Side-chain swaps in a minibinder against a Knr4/Smi1-like protein

The target is a Knr4/Smi1-like domain-containing protein from Pirellulaceae.

Target sequence: MTILYDELKKQILEDEDTDFDSVSDTTIAEIESDYPEIPQDYIAFLREVGWGAIAMCYVIYRSPKTFGEVYDAATPQDIILIGDNMSGRCIGFDKWTWNIVEVQNTGKVVPMDSSFSQAISEICYEIFEEED

Starting binder: GKTLKEEIIEVLEKYKEEVKEGKLDEVYKEILKELRAVYEKYGLPIFKPGAMEKDHLYKFFRIIIRR

In silico complex, binder last:
């Protein structure tokens, strides 16, 4: 169902410096098996919009990554990561609360006061506003 | 001055022809080494971006190769 992301999907997929593909049903099933409480607006994004590079300046991962897969930090975090800005900042979810978080380039985790759908919309608006 | 993103793109451009010929597997470790050096230069030695996986690197290469 594409109601949630119709306009955002158009912006992303029409951009010349974007390369996105759908996430397969098998991959989505694996994600939901690993993370049964994962926010469904994120799952809808993977299903309806996809994963990949946005405007050569942001990436949404095909599936969540552990904190250690993205950061070489001594202390593990109970965070999964779902995208990054190619400059050390990620978005992700706290595995206890399933609130969206930002991870700063130092590895510091900062809770966000938004949903995934709001966060990705804000990211994309910032990216694409330069075209006006 | 150059930004971190610009230096990342410059590294990828160096391997554009090899990837166009289907040789990403052969140059992947070299690409990772160069990308790590860029991140270290910019004060981000702990960051290993998701783009460093082959599948994610292919996304950037497909954009670079296409235009």
């Amino acid at each position: 169902m594409t109601i949630l992301y119709d306009e955002l999907k158009k912006q992303i997929l029409e951009d010349e410096d974007t390369d996105f593909d759908s996430v397969s049903d098998t991959t989505i099933a694996e994600i939901e098996s690993d993370y049964p409480e994962i926010p469904q607006d994120y799952i809808a994004f993977l299903r309806e919009v996809g994963w990949g590079a946005i405007a050569m300046c942001y990436v949404i991962y095909r599936s969540p990554k552990t904190f250690g897969e993205v950061y070489d930090a001594a202390t593990p975090q109970d965070i999964i990561l779902i995208g990054d800005n190619m400059s050390g900042r990620c978005i992700g979810f706290d595995k206890w609360t399933w609130n969206i978080v930002e991870v700063q380039n130092t590895g510091k985790v900062v809770p966000m006061d938004s949903s995934f759908s709001q966060a990705i919309s804000e990211i994309c608006y910032e990216i694409f506003e330069e075209e006006d | 001055g150059k930004t971190l993103k610009e230096e990342i793109i410059e590294v990828l451009e160096k391997y554009k022809e090899e990837v166009k010929e289907g040789k990403l597997d052969e140059v992947y470790k070299e690409i990772l080494k160069e990308l790590r050096a860029v991140y270290e230069k910019y004060g981000l030695p702990i960051f290993k971006p998701g783009a460093m996986e082959k599948d994610h690197l292919y996304k950037f290469f497909r954009i670079i190769i296409r235009r």

All structures and outcomes here are computed predictions, untested by experiment.

The first mutant is K59->E/F60->L, in the binder's third helix. K59 forms salt bridges with target D19 and D21, and F60 rests against target A53, M56, V59 and M86. So altered, the binder is predicted to bind far less readily. E59 faces two like charges and L60 reaches only M56 and M86, so repulsion and lost packing probably both contribute.

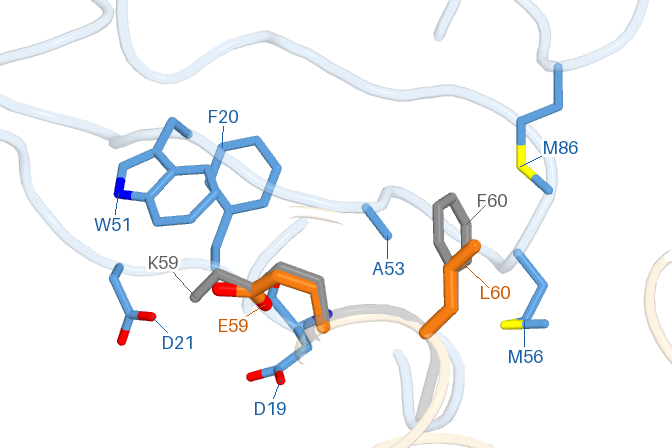
K59->E/F60->L near target D19, D21, M56 and M86, with old side chains gray, new ones orange and target residues blue. The close-ups each come from a single predicted structure, whose polar contacts are dashed; the discussion ignores those that don't recur across predictions.

The starting design remains the incumbent and receives the loop swaps F47->H/E53->Q. F47 nestles among target V70, Y71, D84, M86, S87 and G88, while E53 pairs with target K65. All told, this variant is expected to bind more weakly. H47 touches only Y71 and G88, and Q53 offers K65 a hydrogen bond in place of a salt bridge. The smaller, more polar ring seems to fill its site poorly.

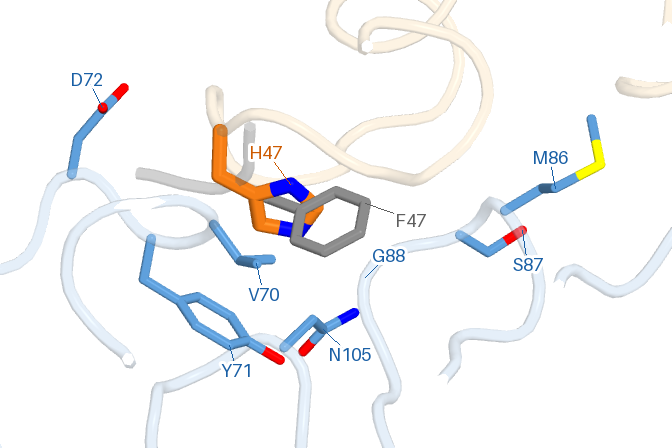
F47->H among target V70, Y71, M86 and G88.

In I63->L/I64->T, both original isoleucines touch target M56, and I63 also lies along target D17, T18 and D19. The binder's modelled hold on the target is much weaker. L63 keeps the same neighbors, but T64 only grazes M56, and the binder's loop loses a salt bridge to target D72 and a hydrogen bond to target D84. Altered packing around M56 may shift the whole binder.

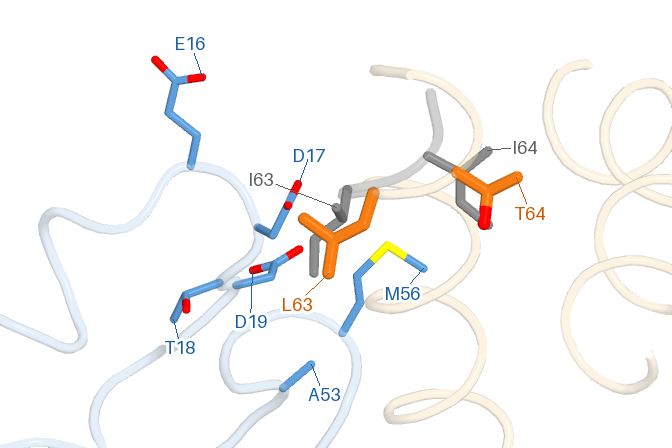
I63->L/I64->T beside target D17, T18, D19 and M56.

Y39->H/I46->S replaces a second-helix tyrosine that touches target M86 and hydrogen-bonds to its backbone, and a loop isoleucine that touches target Y71 and D72, bonding backbone to backbone with the latter. The pair is predicted to destabilize the complex. H39 makes no lasting contact, and S46 merely brushes the target. Histidine is probably too short to stand in for tyrosine, though either swap could be responsible.

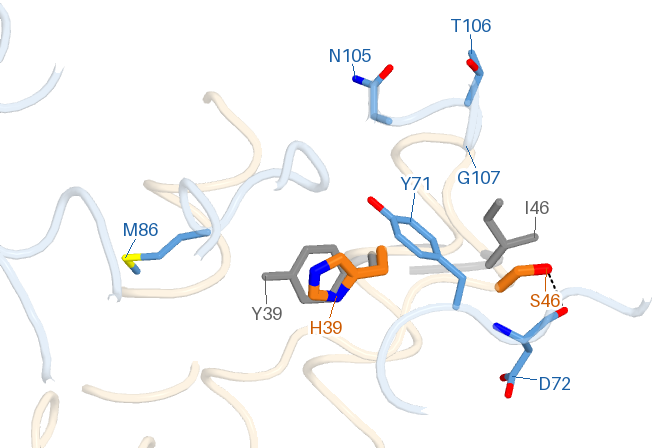
Y39->H/I46->S with target Y71, D72 and M86.

F60->D/I63->Q changes two third-helix residues that share target M56, with F60 also covering target A53, V59 and M86. The binder is now expected to bind far less readily. It takes up no reliable position on the target, so its contacts cannot be described. Burying a charge and an amide against a largely nonpolar patch would plausibly be costly.

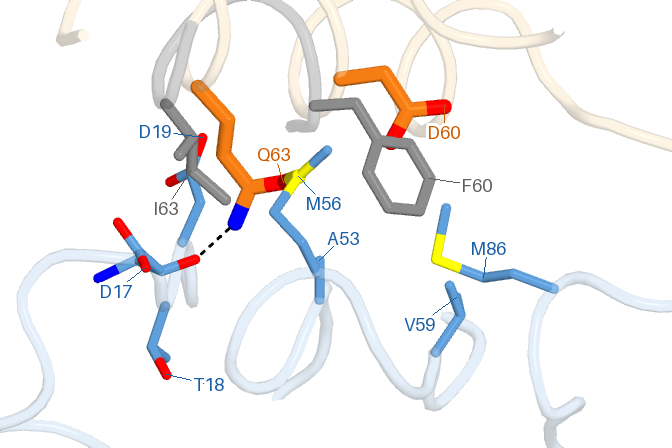
F60->D/I63->Q with target D19, A53, M56, V59 and M86.

Next comes I9->E/G50->A/D55->E. In the first helix, I9 touches target M56; in the loop, the G50 backbone hydrogen-bonds to target D84; in the third helix, D55 meets target W51 and pairs with target R62. Overall, the variant is predicted to bind more strongly, and it becomes the incumbent. All those contacts persist, and A50 adds packing against target V59 and Y61. Its methyl group may fill a small gap, although no swap is tested alone.

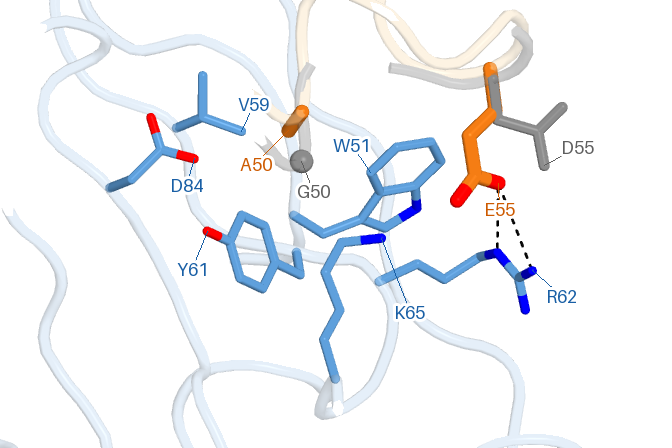
G50->A/D55->E near target W51, V59, Y61, R62 and D84.

K5->L/H56->V alters a first-helix lysine lying against target C57 and a third-helix histidine touching target W51, V59 and Y61. In this variant the computed hold is stronger, and both swaps are carried forward. L5 reaches target M86 as well as C57, while V56 retains only V59. Leucine plausibly suits these nonpolar, sulfur-bearing neighbors better than lysine, but valine may also contribute.

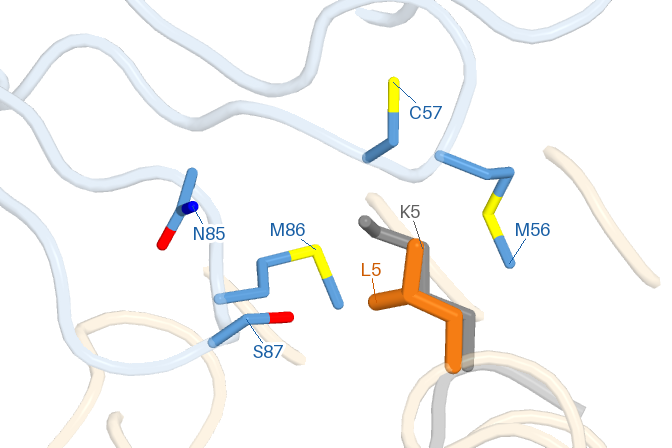
K5->L beside target C57 and M86.

E55->D/R67->V shortens the acid that meets target W51 and R62 and removes the terminal arginine, which in the incumbent pairs with target D17. The predicted outcome is a less stable complex. D55 still touches W51 but lets go of R62, and V67 has no steady partner. Losing two salt bridges is a likely cause.

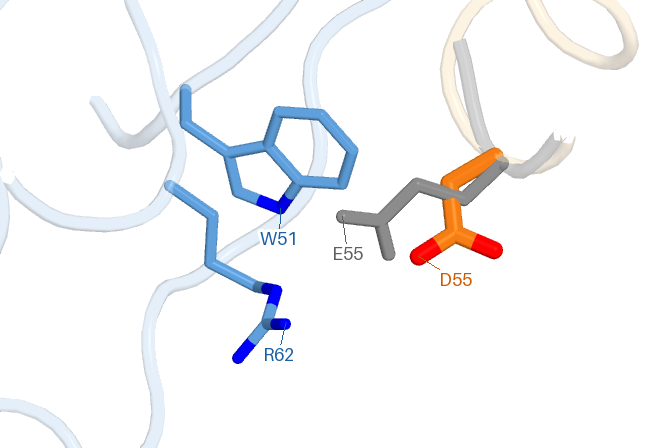
E55->D with target W51 and R62.

In R62->M/I63->M, the binder's own R62 starts out paired with target D19 and D21, and I63 lies along target D17 to D19 and M56. With these swaps, the binder is predicted to bind less readily. M63 keeps those neighbors and adds target A53, but M62 scarcely reaches D19. The extra packing apparently cannot make up for the missing positive charge.

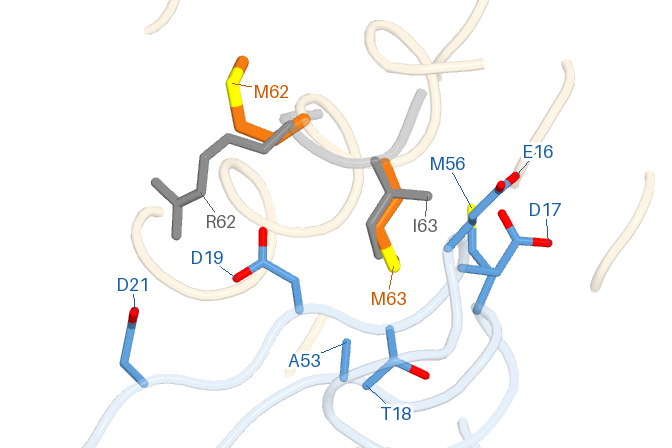
R62->M/I63->M near target D19, D21, A53 and M56.

I46->G/E53->R/R62->K changes the residues that meet, respectively, target D72, target K65 and the target pair D19 and D21. All told, this variant is expected to bind about as before, and the incumbent stays. G46 preserves the backbone hydrogen bond, R53 rests against target Y61 and the like-charged K65, and K62 pairs with D19 alone. Each change may be mild, or gains and losses may cancel.

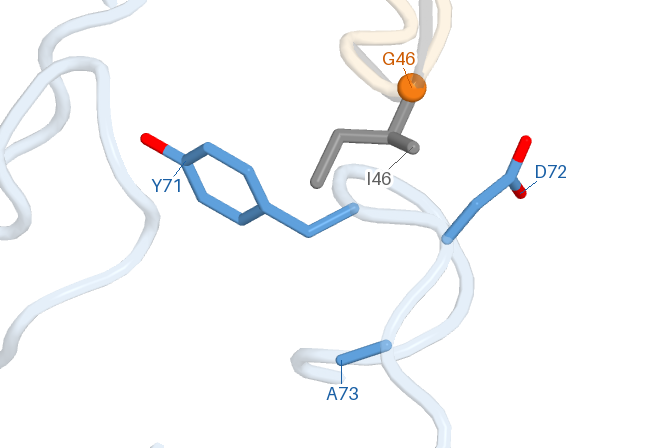
I46->G beside target Y71, D72 and A73.

Y39->E/E55->L replaces the tyrosine bonded to the backbone of target M86 and the glutamate beside target W51 and R62. Here the modelled hold is far weaker. No dependable arrangement of the complex emerges, so the loss of both the tyrosine contact and a salt bridge is only a possible explanation.

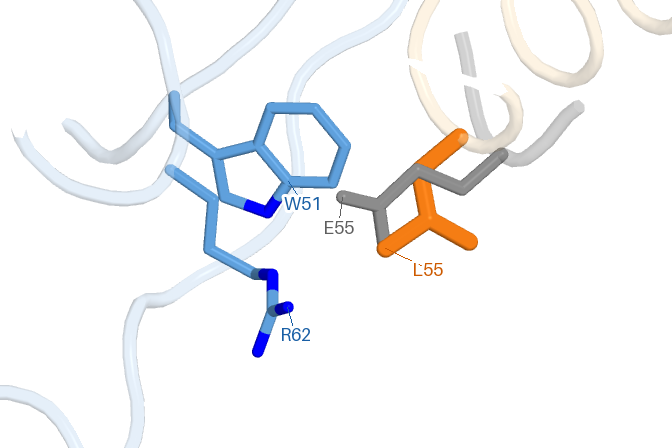
E55->L with target W51 and R62.

Y39->T/E53->K/E55->D alters the same two residues, along with the glutamate paired with target K65. Together the swaps are predicted to destabilize the complex greatly. K53 finds a new partner in target E69, and D55 this time keeps its bridge to target R62, but T39 makes no steady contact. Suspicion falls on the missing tyrosine, although it is never changed alone.

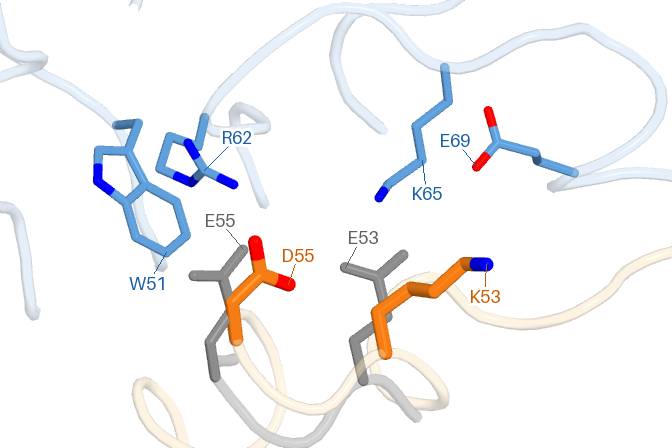
E53->K/E55->D near target W51, R62, K65 and E69.

F47->H/E55->W/R67->Y changes the ring seated between target Y71 and M86 and the partners of target R62 and D17. The binder is now expected to bind much less readily. Y67 hydrogen-bonds to D17, but H47 only skims target V70, and W55 hardly meets target W51. Neighboring loop contacts also vanish, suggesting that the loop has come unseated.

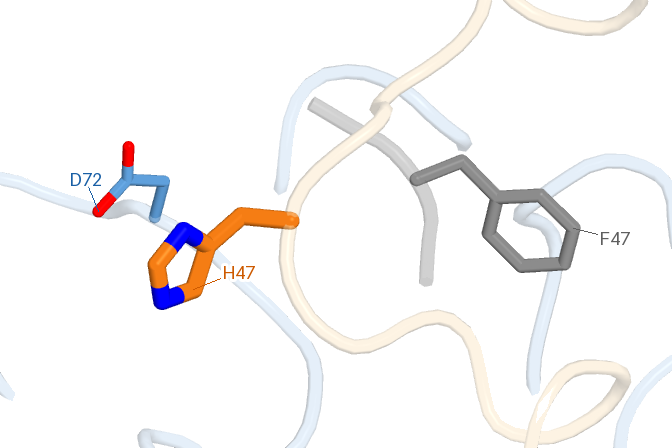
F47->H near target D72, with the old binder laid onto the new pose.

L24->F/I46->G alters a second-helix leucine with no lasting target contact and the isoleucine lying against target D72. On balance, the variant is predicted to bind more strongly, and it becomes the incumbent. G46 keeps the backbone hydrogen bond to D72, F24 likewise has no steady contact, and binder V56 gains target W51. The contacts do not clearly explain the gain; F24 might act through packing within the binder.

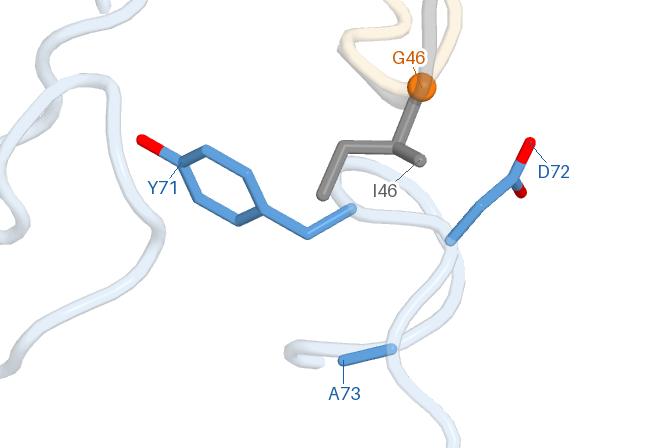
I46->G with target Y71, D72 and A73.

In L4->I/A50->E, the first-helix leucine touches target S87, while the alanine sits against target V59 and Y61 and bonds through its backbone to target D84. The computed hold of this variant is far weaker. I4 still touches S87, but E50 loses all three partners. A site that accepts glycine and alanine probably lacks room for glutamate, whose charge D84 would also repel.

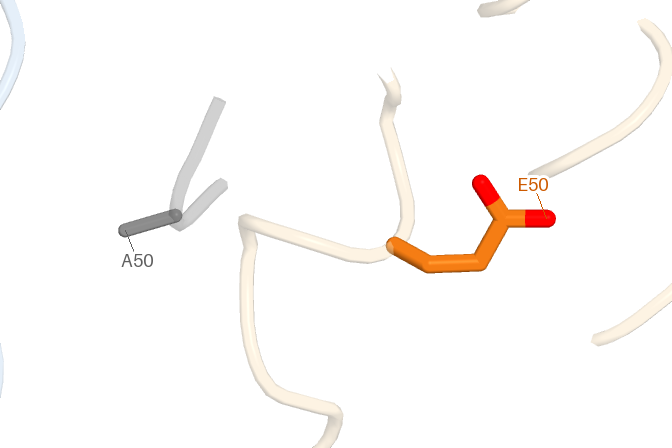
A50->E, with the old binder laid onto the new pose and no target residue near enough to draw.

F47->W/A51->G/E55->I enlarges the ring between target Y71 and M86, trims a loop alanine that grazes M86, and replaces the partner of target R62. The predicted result is a destabilized complex. W47 keeps the phenylalanine's neighbors, G51 has no steady contact, and I55 touches target W51 without a salt bridge. The lost charge pair or a more flexible loop may be responsible, leaving tryptophan's own effect unclear.

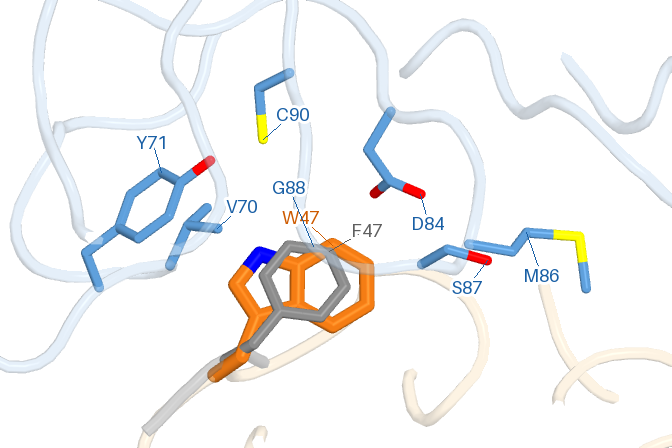
F47->W among target V70, Y71, D84, M86, S87 and G88.

E53->Y/R66->H replaces the partner of target K65 and a third-helix arginine that pairs with target D19 and hydrogen-bonds to the backbone of target E16 and T18. So changed, the binder is predicted to bind far less readily. Y53 lies against K65 and bonds to the backbone of target E69, whereas H66 holds nothing steadily. Histidine likely lacks the reach and charge that this acidic stretch favors.

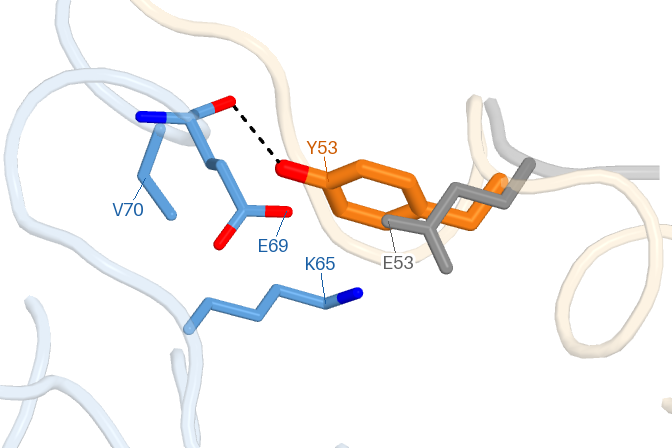
E53->Y near target K65, E69 and V70.

The best design overall carries K5->L/I9->E/L24->F/I46->G/G50->A/D55->E/H56->V and is predicted to bind far more strongly than the starting binder.

Final binder: GKTLLEEIEEVLEKYKEEVKEGKFDEVYKEILKELRAVYEKYGLPGFKPAAMEKEVLYKFFRIIIRR

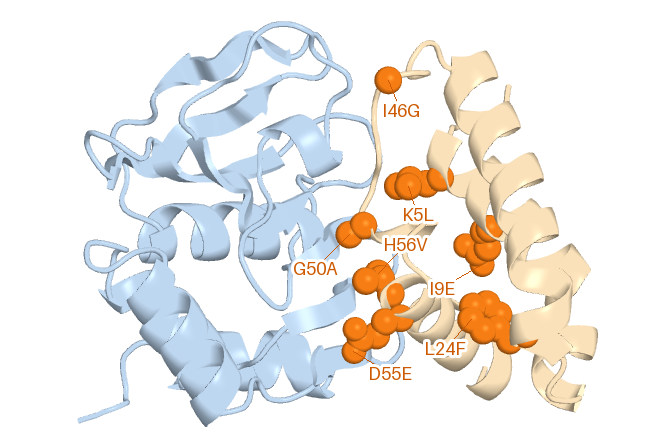
The final complex, with the target pale blue, the binder pale orange and side chains that differ from the start as orange spheres.

The predictions favor a binder that covers the target's nonpolar surface around M56, C57, V59 and M86 with L5, F60, I63 and I64, and holds the M86 backbone with Y39. In the binder's loop, they favor phenylalanine at 47, a small residue such as alanine at 50, and a backbone hydrogen bond from 46 to target D72, for which glycine suffices.

Around this core they favor complementary charges: binder K59, R62, R66 and R67 facing the target's acidic stretch from E16 to D21, and binder E53 and E55 facing target K65 and R62. Because the swaps come in groups, individual roles remain inferences. The changes to avoid appear to be acids at 50, 59 or 60, polar side chains against target M56, histidine at 47, smaller replacements for Y39, and removal of the charges at 55, 62 and 66.